Researcher: The target is a VRR-NUC domain containing protein, or possibly one domain of it: MKESEVQRKITLQLEKRGWIVVKLIKTTMNGIPDLMALKDGKTVFIEVKTDNGVTSELQKFRHEKLRSQGFAVYVCTSFDEISLFF

The starting design is a nanobody: QVQLVETGGGLVQTGGSLRLSCKASGRTFSLANVGWFRQAPGKERDFVAKIRLVDGSTTYADSVKGRFTISRDNASNMVYLLMNNLKPEDTAVYYCAASYRLSLRLTGTKYFDYWGQGTQVTVSS

Co-folded model of the target and the binder:
């Protein structure tokens, strides 16, 4: 399954659970996660990878910066992997 | 930054048991999987077992299934590897490793973000 198809499925599932989901397509930051989920004052970032996908050094850097500010960043291949966090 | 420290290695007879411990410290939220790899002299670092922290789901290498048990204590940030019925071929340096990747299927070293310094396990005949 392609990353874009997984992103769409995650978006639909989170929206059903009351989350606002923003796909981060064009930002001022390189390496930003694919999705930003918002609910009840919480922000959660989601990076989607295929099974064989490796997180790049730029992505690792950006993820660590986000985590240092207290934001969760999940790296997953499907909604089932992250469903317990939502 | 996450730090991983292994303890519990040592010398044990064939058929014996040993429990390894891994303490995670630092910014450990969002970690997905913690597991164990081992490296025998002259060999590559091989996957042993991992546990997904959120739900306790486990993955084992075929060579250790039925003999080794991985477990977690989230309150103490500890992960344990109970090794039973040890064999000389289990002799290796055992490394704790942590991953942000949530997949249970990914067992290659390239998917793990943090590594401990290793603890020696020696199984004598």

How does it sit?

Modeller: The structures and binding effects are computed and await experimental testing. Numbering is sequential along each chain, not by an antibody scheme. CDR3 lies along a target strand, with binder L102 hydrogen-bonding backbone to backbone with V75 and packing against Y74, E81 and F85. Binder Y100 rests on the target's R67, and R101 on K49 and V75. Binder R27, in CDR1, forms a salt bridge with the target's E64, while CDR2 touches L84 and F85.

Researcher: Each trial alters the nanobody's best design so far. What do Y100→R and L102→S do?

Modeller: Computed binding falls sharply, and no reliable pose emerges. Arginine may repel the target's R67, and serine offers little to Y74 and F85; either could be responsible.

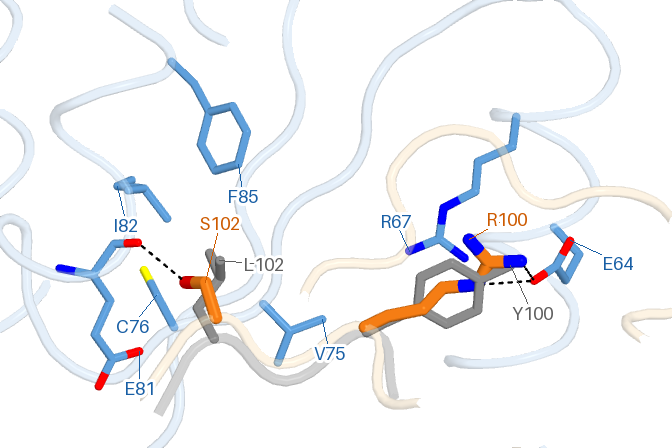
Y100→R and L102→S near target R67, V75 and F85, with old side chains gray, new ones orange and target residues blue. In every panel, a dashed line is a polar contact in that particular model; the description keeps to bonds found in a majority of the models.

Researcher: And R27→H?

Modeller: It is predicted to be harmless, but is not kept. Histidine loses the salt bridge to the target's E64 while still touching S68, and binder F29 gains contact with F71 and A72. That bridge seems dispensable.

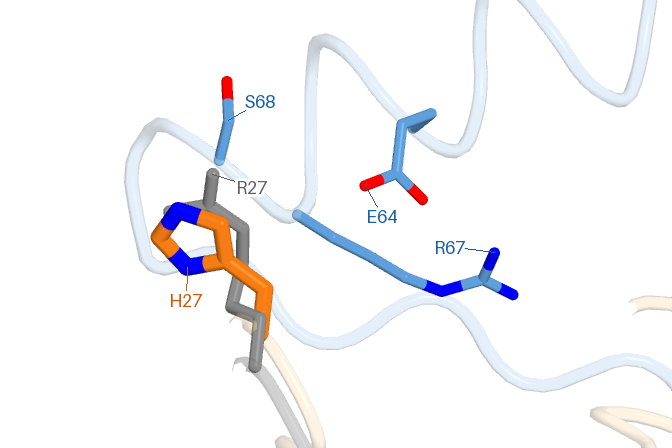
R27→H beside target E64, R67 and S68.

Researcher: What about Y100→N alone?

Modeller: The design badly underperforms in silico, with no dependable pose. Asparagine probably cannot replace a broad ring lying against the target's R67.

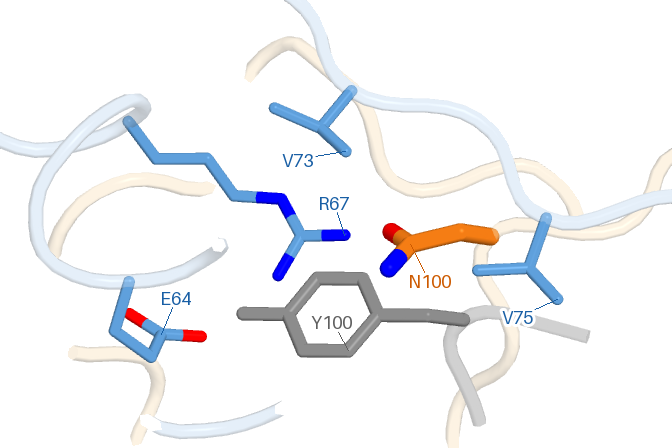
Y100→N near target E64, R67 and V75.

Researcher: R101→N with L106→I?

Modeller: This is expected to be a much weaker binder, and its placement is uncertain. Arginine reached the target's T50 and G53 backbone, and leucine touched D51. Asparagine may be too short, though the substitutions cannot be separated.

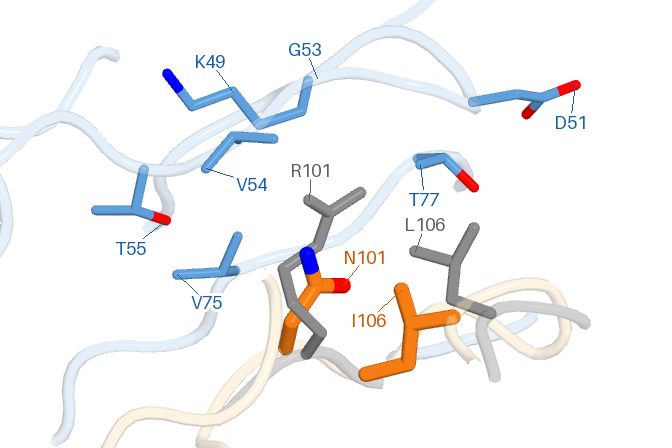
R101→N and L106→I near target D51, G53 and V75.

Researcher: R101→Y with L102→I?

Modeller: Computed binding goes up, and both are carried forward. Tyrosine still packs on the target's V75 and now hydrogen-bonds to the T55 backbone. Isoleucine keeps leucine's contacts and adds target C76 and I82. Removing a positive charge beside target K49 may also help, but neither substitution can take sole credit.

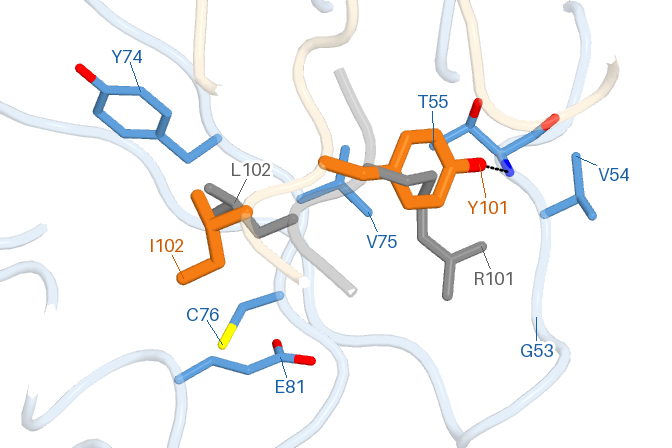
R101→Y and L102→I among target T55, Y74, V75 and C76.

Researcher: R52→K with Y101→F?

Modeller: They are predicted to destabilize the complex severely, leaving no trustworthy pose. Binder R52 only grazed the target's L84 and F85, so I suspect the loss of tyrosine's hydroxyl, a likely partner for T55. This pairing cannot prove it.

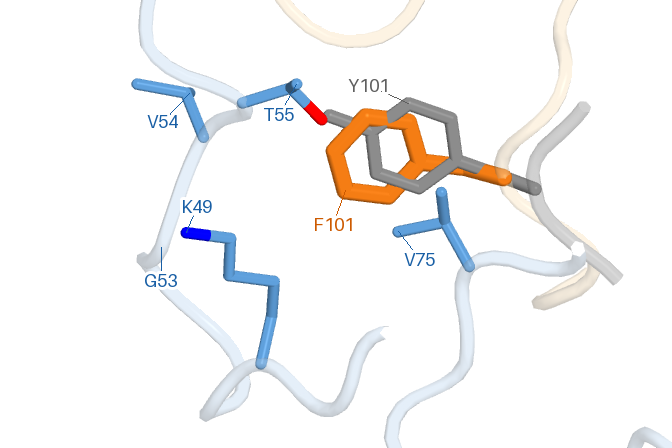
Y101→F near target V54, T55 and V75.

Researcher: R27→Q with R52→A?

Modeller: The pair underperforms in silico. Glutamine gives up the salt bridge and only brushes the target's E64, R67 and S68, while alanine loses the light touch on L84 and F85. Since histidine was tolerated at 27, the bridge alone is an unlikely explanation.

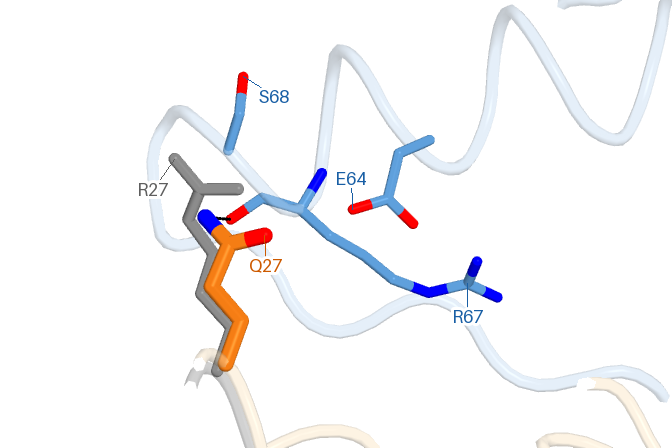
R27→Q beside target E64, R67 and S68.

Researcher: How does Y100→I fare?

Modeller: It is predicted to be very harmful. The pose shifts, and isoleucine meets the target's T55, K60 and V75, losing tyrosine's R67 contact and its backbone hydrogen bond to V75. Hydrophobicity alone apparently does not suffice.

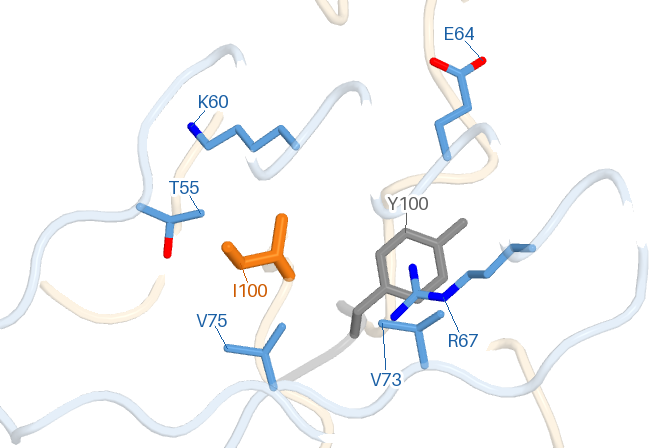
Y100→I among target T55, K60, R67 and V75.

Researcher: I102→L with Y114→K?

Modeller: This is expected to be a stronger binder and becomes the best design so far. The restored leucine keeps isoleucine's contacts except target I82. At CDR3 position 114, a hydrogen bond to the target's E64 becomes a salt bridge, while binder R27 trades E64 for the S68 backbone. The new charge pair plausibly helps, though it is not tested alone.

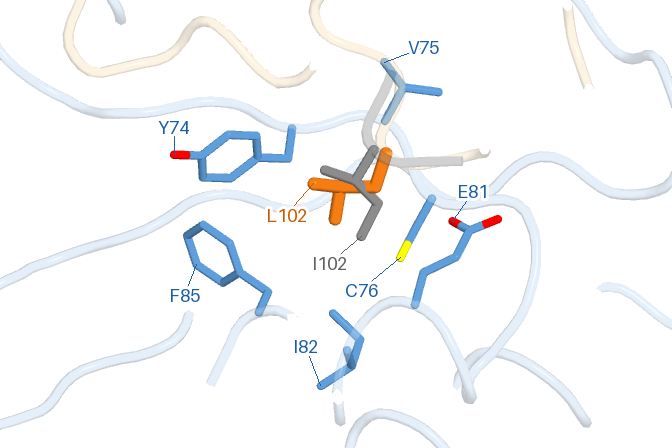
I102→L among target Y74, C76, I82 and F85.

Researcher: F29→D with Y111→F?

Modeller: Computed binding drops steeply. Aspartate keeps a backbone hydrogen bond to the target's Y74 but loses the ring's packing across G70, F71 and A72. Phenylalanine at 111 still packs on target N52 and V54, without the hydrogen bond to N52's backbone. Both losses could matter.

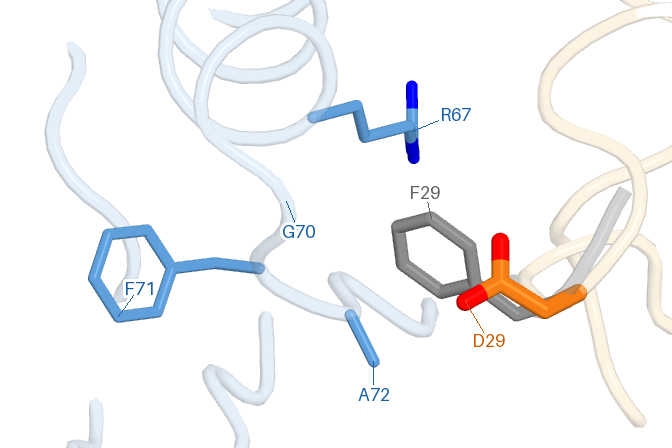
F29→D near target G70, F71 and A72.

Researcher: And S103→D?

Modeller: It is predicted to destabilize the complex. Serine hardly met the target's T77 and E81. Aspartate hydrogen-bonds to T77 but brings a negative charge up against E81, which probably costs more. Binder R105 and Y111 also lose hydrogen bonds to the target's D51–N52 loop.

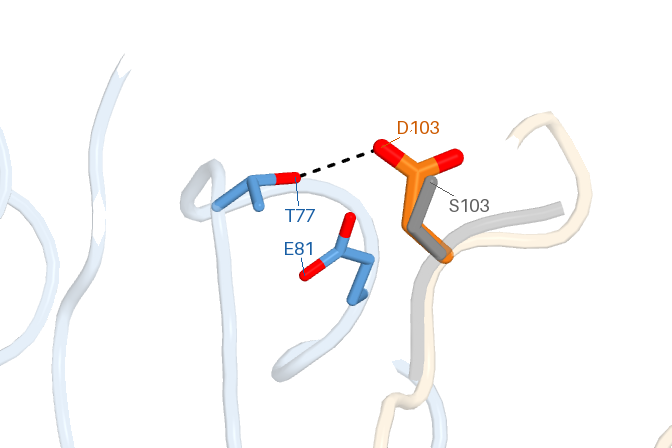
S103→D beside target T77 and E81.

Researcher: What does Y100→H do?

Modeller: Computed binding is essentially unchanged, so tyrosine stays. Histidine preserves the packing on the target's R67 and the backbone bond to V75, and adds a hydrogen bond to R67. A flat aromatic ring seems to be what counts.

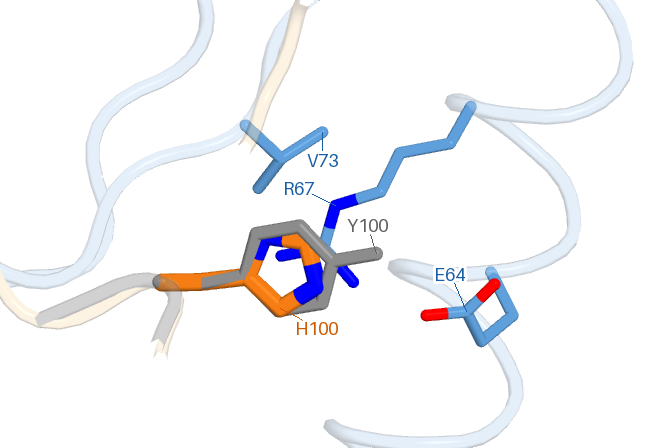
Y100→H near target E64, R67 and V73.

Researcher: D55→N, in CDR2?

Modeller: It outperforms the best design so far in silico and is kept. Both side chains merely skim the target's L84, while binder S30 exchanges a hydrogen bond to V73's backbone for packing on Y74. These contacts don't clearly explain the gain; a neutral group may sit more easily beside a hydrophobic patch.

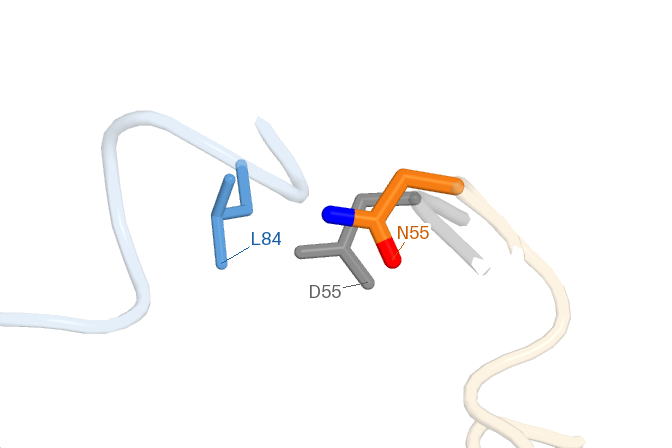
D55→N beside target L84.

Researcher: L102→R?

Modeller: Expect a far weaker binder. Arginine retains leucine's contacts and even adds the target's I82, but binder S30 and A32 come away from Y74. Burying a charge in this largely hydrophobic site is probably costly, even with target E81 nearby.

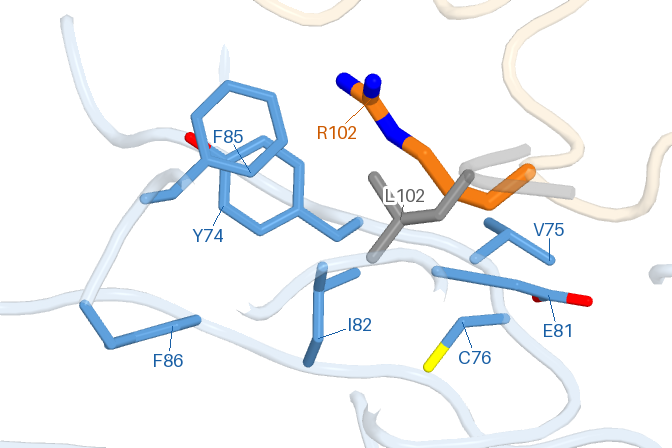
L102→R among target Y74, E81, I82 and F85.

Researcher: S30→N with S103→N?

Modeller: Together they are predicted to be strongly harmful. Binder N30 hydrogen-bonds to the target's R67 and V73 backbone but loses serine's packing on Y74. Binder N103 gains a hydrogen bond to T77 and presses on E81. The added bonds don't account for the drop; the larger side chains may crowd either site.

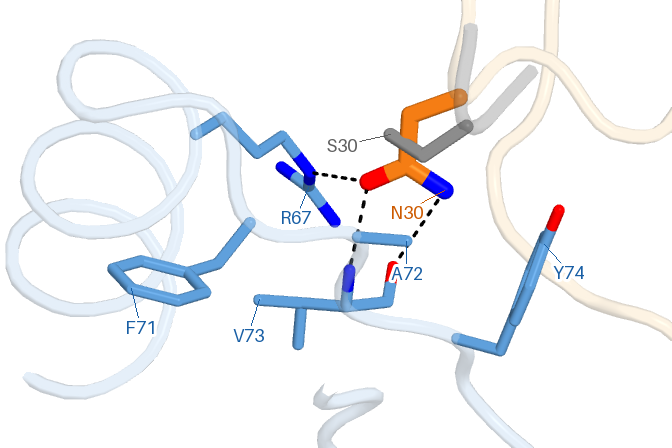
S30→N near target R67, A72, V73 and Y74.

Researcher: And Y101→N?

Modeller: Computed binding goes down a long way. Asparagine still touches the target's V75 but loses the hydrogen bonds to T55's backbone and side chain, presumably because it cannot reach.

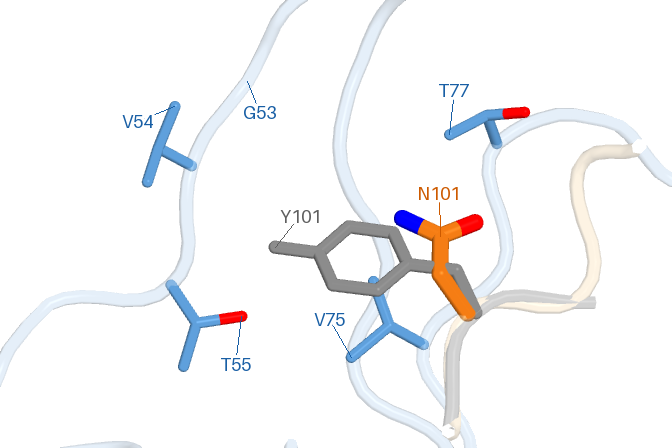
Y101→N near target V54, T55 and V75.

Researcher: Which design is best overall?

Modeller: The one carrying D55→N, R101→Y and Y114→K, with leucine back at 102. Its modelled interface is confident, and it is expected to bind far more strongly than the start: QVQLVETGGGLVQTGGSLRLSCKASGRTFSLANVGWFRQAPGKERDFVAKIRLVNGSTTYADSVKGRFTISRDNASNMVYLLMNNLKPEDTAVYYCAASYYLSLRLTGTKYFDKWGQGTQVTVSS

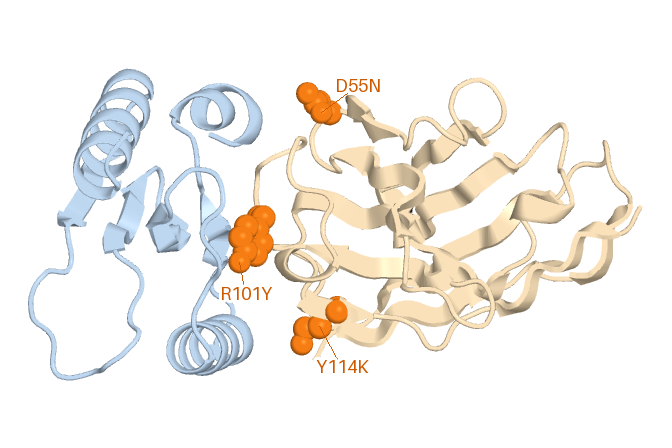
The final complex, with the target pale blue, the binder pale orange and side chains differing from the start as orange spheres.

Researcher: What does this target want from a binder?

Modeller: The predictions favor a core at binder positions 100 to 102, with backbone hydrogen bonds to the target's V75. Position 100 suits tyrosine or histidine against target R67. Position 101 suits a long side chain that can hydrogen-bond, with tyrosine reaching T55 in the best design. Position 102 suits leucine or isoleucine against Y74 and F85.

Around that core, they favor neutral asparagine over aspartate at binder 55. Less certainly, since the evidence comes from paired substitutions, they favor lysine at 114 facing target E64, keeping F29 and Y111, and small serines at 30 and 103. They disfavor losing the ring at 100, asparagine at 101, a buried charge at 102, and a negative charge beside the target's E81.